A leucine on a helix of protoporphyrinogen oxidase lay at the center of the site, ringed by nonpolar side chains from a 93-residue minibinder. All structures and binding effects described here were computed by a predictive model, and none was measured.

Target sequence: MLKKGAAYMINFKQENLNQLLKVMLISANKSYDAIKDYECTGEAVIFRVDFEYIDVSLMIVDMLGRSAARFNILPFAKPDTNEIDYIQFQVYSINEGNFKEVMDTM

Starting binder: NQYKEFQEAFNKIKDKSPETLAFIAEVEFLFYLGLRKKDPKLAKKILKSAISHLEEALDLIENDPNVDVDKLPPIYSEEVISNDYEIYKKYYQ

Predicted structure:
């Protein structure tokens, strides 16, 4: 009977993703307010980065890619304009080994 | 000017991965759509830049041994990047 172990792995995996991502975001965030609306769901961690911090968004994309992450990115426009408002990130997983290598080279 | 800020930001990145290039191109395409009627000459230059970034991404996927296609995020798979490349070229005409 391995269902208990599977349930613990699911909860542990989500908590591990949240911890790794927070460390990554601290490393990428050069401004106190770059990361907004951070939310952990059962399937993903979701957050937003305002366009004025687009350099932070570019760094996050690079770090996620180097960490073999599964993620989506959604740019949103300001209402009634064609100006970009923020970038929304939806991160589903990070490879822990690749993540540690990325952080060690910082 | 949002595009100038974006361009300055991505030019600081020396070794852009295929997913970074695809992200840049996607944002550039949004700038193109927003400017195509207001400043069509600038918009066309931005679209050309987006196409060039997708070409670079595809070249890396094909030729760079350090790129692991199986680790690309699904939103920037080779198929997605290739499809966007063809779409952007149709807009450029």
């Amino acid at each position: 009977m391995l269902k208990k172990g599977a349930a613990y792995m699911i909860n542990f995996k989500q908590e591990n993703l949240n911890q790794l991502l927070k460390v990554m975001l601290i490393s990428a965030n050069k401004s106190y307010d770059a990361i907004k609306d951070y939310e952990c769901t059962g399937e993903a961690v979701i957050f937003r980065v305002d366009f004025e911090y687009i350099d932070v968004s570019l760094m996050i994309v690079d770090m996620l890619g180097r960490s073999a992450a599964r993620f989506n990115i959604l740019p949103f426009a300001k209402p009634d304009t064609n100006e970009i408002d923020y970038i929304q990130f939806q991160v589903y997983s990070i490879n822990e080994g690749n993540f540690k290598e990325v952080m060690d080279t910082m | 000017n949002q595009y100038k800020e974006f361009q300055e930001a991505f030019n600081k990145i020396k070794d852009k991965s295929p997913e970074t290039l695809a992200f840049i191109a996607e944002v550039e395409f949004l700038f193109y759509l927003g400017l195509r009627k207001k400043d069509p000459k600038l918009a066309k230059k931005i679209l050309k830049s987006a196409i060039s970034h997708l070409e670079e991404a595809l070249d890396l996927i094909e030729n760079d041994p350090n790129v692991d296609v199986d680790k690309l995020p699904p939103i920037y798979s080779e198929e997605v990047i290739s499809n966007d490349y063809e779409i952007y070229k149709k807009y450029y005409q």

That leucine, target L58, met binder F6, F10, I13, F23 and I24. The binder's first two helices also reached target loop residues F51 and I84, while a distant binder loop lay against target strand residues F71 and N72. Each round edited the template, meaning the best design so far.

The first round made K71G in that binder loop, where lysine had grazed target A68 and N98. Predicted engagement of the target persisted essentially unchanged, and the template stayed. Glycine brushed target G65 and A68, suggesting that the long side chain had contributed little.

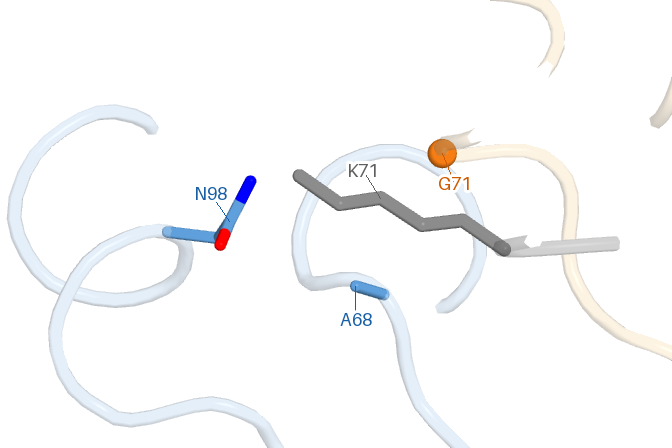
K71G beside target A68 and N98, with the old side chain gray, the new residue orange and target residues blue. Dashes in these pictures mark polar contacts in a single prediction; some don't hold up in repeat predictions, and the text doesn't count them.

Next came I24L in binder helix 2, where isoleucine had rested on target L58. The edit likely disfavored complex formation strongly and was dropped. No reliable binding arrangement emerged. Since the two residues are isomers, side-chain shape may have mattered here.

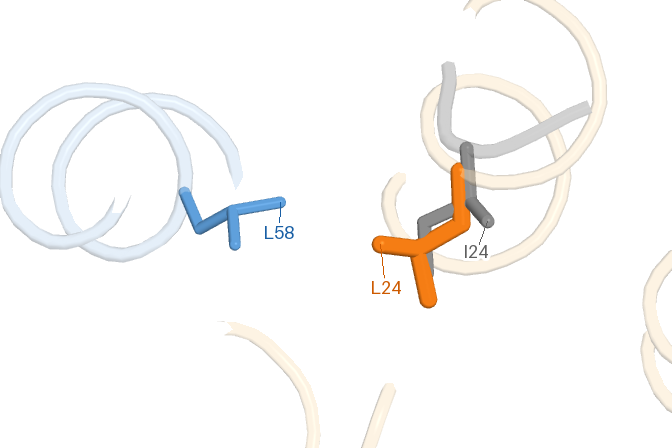
I24L beside target L58.

E5Y replaced a glutamate in helix 1 that had only skimmed target F51. This form was predicted to perform better than the template and took its place. Tyrosine lay against target E52 and I54 and hydrogen-bonded to the E52 backbone, while binder F23 gained contact with target I54. The ring probably extended the packed surface, and removing a charge near an acidic target residue may also have helped.

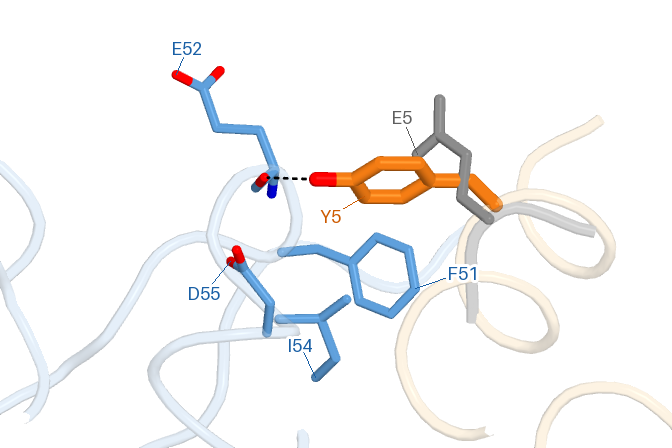
E5Y with target F51, E52, I54 and D55.

T20R altered a helix 2 threonine in faint contact with target L58, V61 and D62. Modelled engagement waned sharply, and threonine was kept. The variant could not be placed with confidence. Despite the nearby aspartate, a long, charged side chain may have been hard to accommodate beside the nonpolar pair.

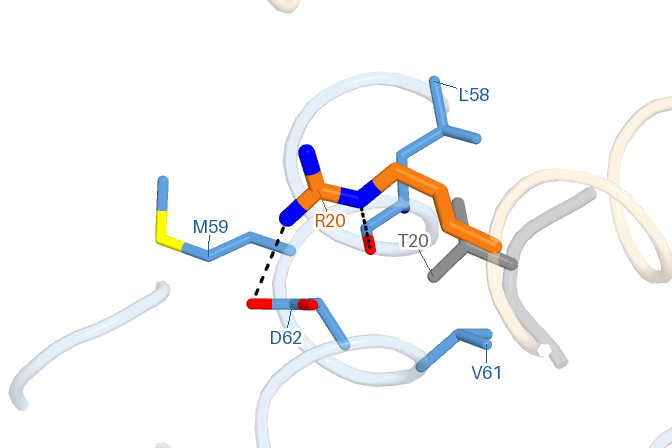
T20R with target L58, M59, V61 and D62.

F6W enlarged a helix 1 ring seated against target F51, I54 and L58. It likely hindered complex formation severely and was set aside. The prediction gave no dependable complex, plausibly because the indole outgrew a space suited to a phenyl ring.

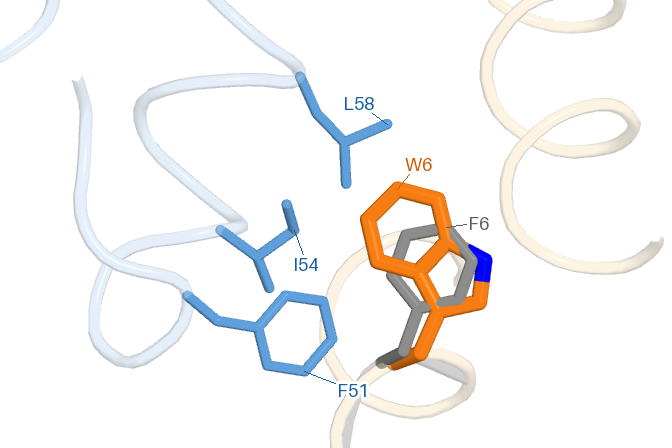
F6W with target F51, I54 and L58.

F23L changed the helix 2 residue spanning target I54, L58 and V61 on the helix and I73 and I87 on the strands. Its computed performance fell far below that of the template, which stood. Leucine held only target I73, and binder F10 loosened from target L58, although binder E26 gained target P75. The smaller side chain apparently could not bridge helix and strands.

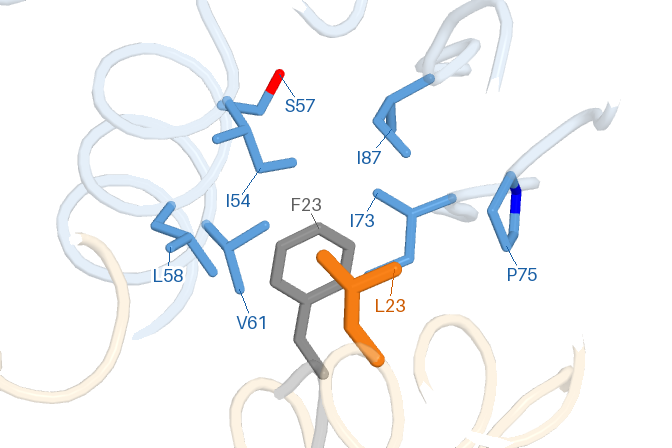
F23L with target I54, S57, L58, V61, I73, P75 and I87.

L30K placed a charge in helix 2 where leucine had leaned on target P75 and I84. Predicted engagement intensified, and the edit joined E5Y in the template. Lysine kept both contacts, presumably through its hydrocarbon stem, while binder F6 lost its packing on target L58. These contacts did not explain the gain.

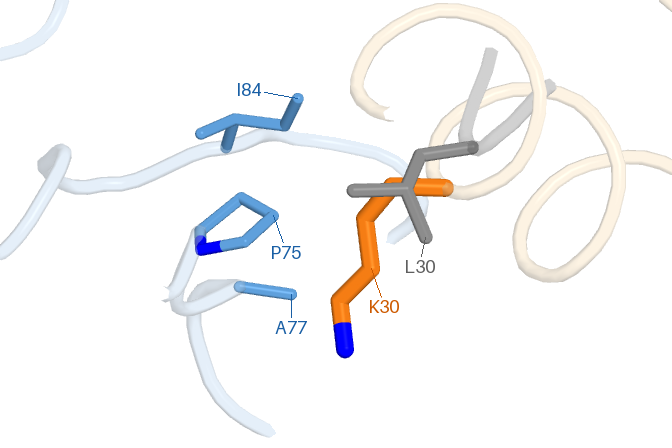
L30K with target P75, A77 and I84.

Q2L removed a helix 1 glutamine that had touched target F51, E83 and I84 and hydrogen-bonded to the I84 backbone. The edit likely disfavored complex formation heavily and was discarded. No trustworthy pose remained. Leucine's side chain cannot make that bond, which may have secured the start of the helix.

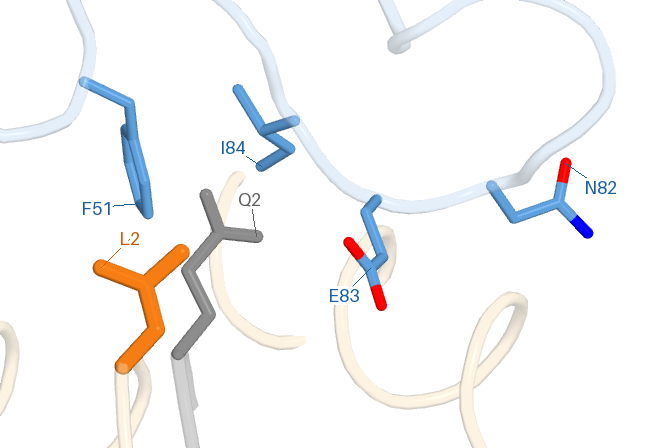
Q2L with target F51, N82, E83 and I84.

F10M and T20Y came together, at binder positions that had both lightly touched target L58, with the threonine also near target V61 and D62. The double form was predicted to perform far worse than the template and was not kept. Both new residues pressed on target L58, tyrosine also met target D62, and binder K12 formed a salt bridge with target D55. However, binder I13 lost target L58, and binder F23 lost target I54 and S57. The new contacts perhaps displaced more useful ones, though neither edit could be blamed alone.

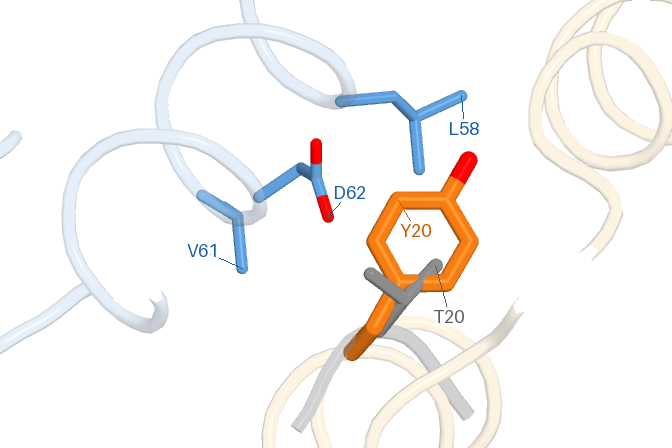
T20Y with target L58, V61 and D62.

T20M then changed only that threonine, still loosely adjoining target L58, V61 and D62. Computed engagement held about level, leaving the template in place. Methionine settled against those residues, and binder E26 and K30 gained contacts, but binder F23 and I75 gave some up. A flexible, neutral chain seemed to fit, with gains and losses cancelling.

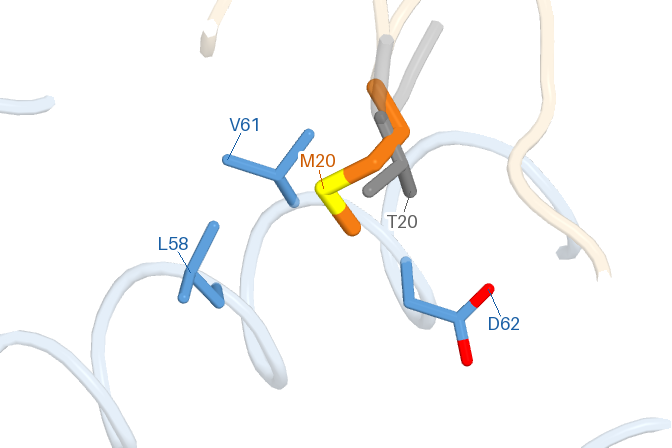
T20M with target L58, V61 and D62.

E19S and F31L were paired in helix 2, where glutamate had met target G65 and phenylalanine had covered target F51 and I84. Together they likely favored complex formation, and both were carried forward. Serine only grazed target V61 and G65, and leucine retained target I84. Binder Y5 now reached target F51 and binder F6 regained target L58, while binder L35 left target N82. Smaller side chains may have let helix 1 seat more closely, but their separate effects were unresolved.

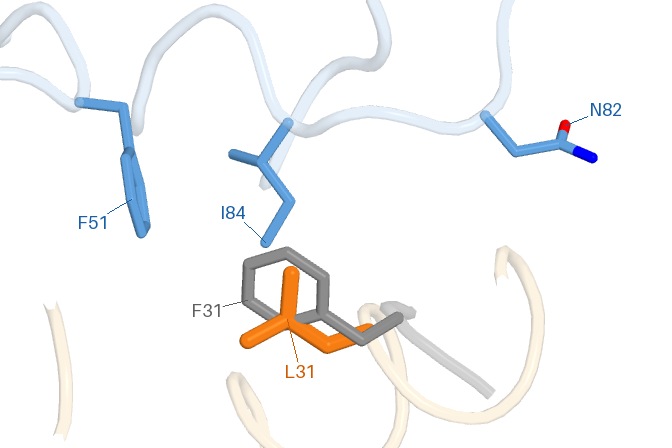
F31L with target F51, N82 and I84.

F23V shortened the residue that by then contacted target I54, S57, L58, V61, I73 and I87. This form was expected to perform far worse than the template and was rejected. Valine reached only target V61 and I73, and binder Y5 and F10 lost packing, although binder V27 gained target F51. As with leucine, the loss of the broad ring probably left the space underfilled.

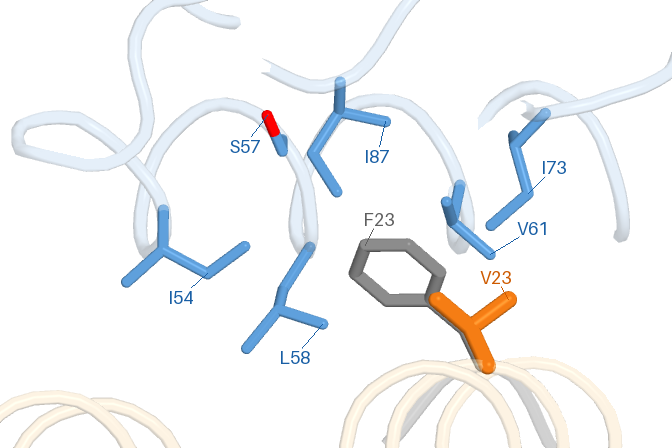
F23V with target I54, S57, L58, V61, I73 and I87.

E26W replaced a helix 2 glutamate at the fringe of target I73 and P75. Predicted engagement remained much the same, so the edit was not adopted. Tryptophan spread over target I73, L74, P75 and I87, while binder K30 lost target I84. Extra coverage of these strands apparently brought no net benefit.

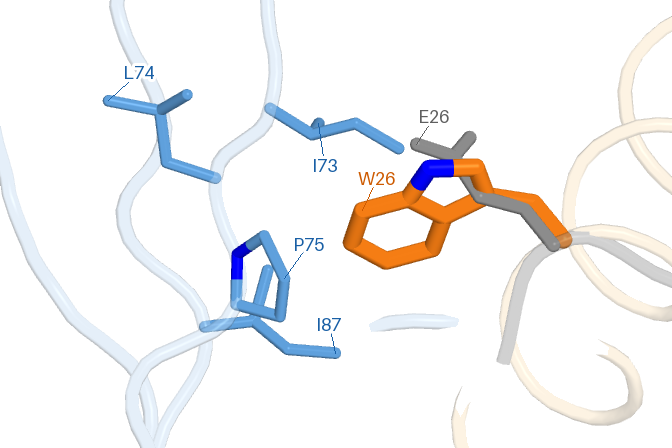
E26W with target I73, L74, P75 and I87.

F6D put an acid in place of the ring lying on target F51, I54 and L58. It likely disfavored complex formation by a wide margin, and phenylalanine stayed. Aspartate kept only target F51, the binder shifted, and its Q2, Y5 and K30 all shed contacts. A short, charged group was presumably a poor match for this oily patch, which had not suited the larger tryptophan either.

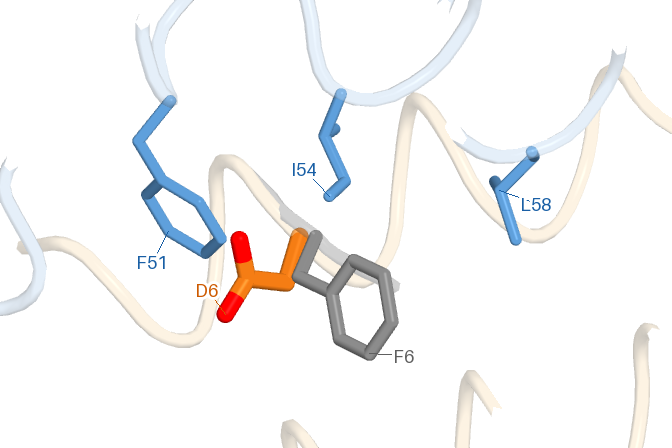
F6D with target F51, I54 and L58.

Q2M and I75V altered the glutamine bonded to the target I84 backbone and a loop isoleucine resting on target F71 and N72. The pair performed worse than the template in the prediction and was dropped. Methionine preserved packing on target F51, E83 and I84 without the hydrogen bond, valine kept only target F71, and binder Y5 lost target F51. Either edit could have caused the decline.

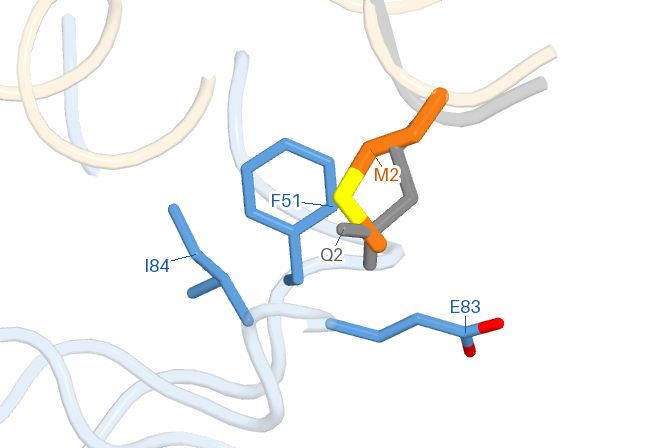
Q2M with target F51, E83 and I84.

Q2N and A9G shortened the same glutamine and removed a helix 1 methyl group that had touched target D55. Modelled engagement waned, and the template was retained. Asparagine kept target F51 and the backbone bond but lost packing on target E83 and I84, while glycine scarcely met the target. Binder Y5 lost its hydrogen bond, and both it and binder F6 left target I54. New polar links from binder K12 to target D55 and binder S17 to target D62 seemingly could not compensate. The shorter amide, a more flexible helix, or both may have been responsible.

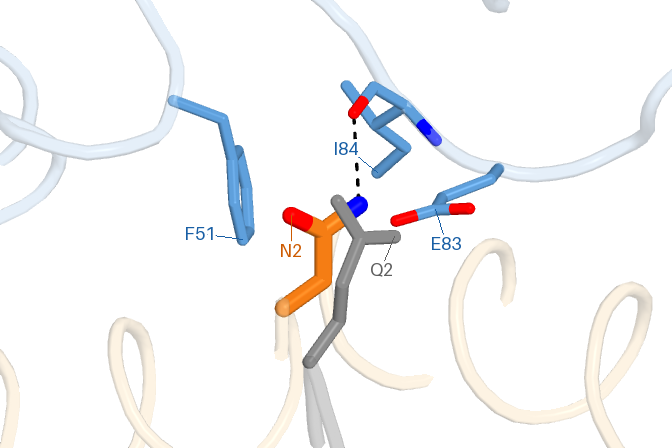
Q2N with target F51, E83 and I84.

The best design overall carried E5Y, E19S, L30K and F31L. It was predicted to bind far better than the start, with a confidently modelled interface.

Final binder: NQYKYFQEAFNKIKDKSPSTLAFIAEVEFKLYLGLRKKDPKLAKKILKSAISHLEEALDLIENDPNVDVDKLPPIYSEEVISNDYEIYKKYYQ

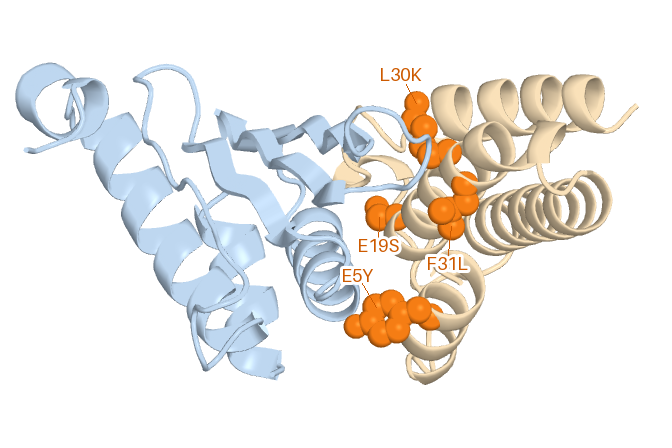
The final complex, with the target pale blue, the binder pale orange and side chains that differ from the start as orange spheres.

The predictions favored a closely fitted nonpolar core around target I54 and L58. On the binder, this meant phenylalanine at positions 6 and 23 and isoleucine at 24, with F10 and I13 alongside. At the edge they favored side chains that both packed and hydrogen-bonded to the target backbone, namely glutamine at 2 and tyrosine at 5. Lysine was preferred to leucine at 30, and serine at 19 with leucine at 31 was favored as a pair, while binder loop residues 73 to 76 lined the target strand.

The changes to avoid, by the same predictions, were resizing the core rings, placing aspartate at binder position 6 or arginine at 20, and giving up the glutamine at 2. Added bulk, as methionine at 20 or tryptophan at 26, was tolerated but brought no expected gain in binding.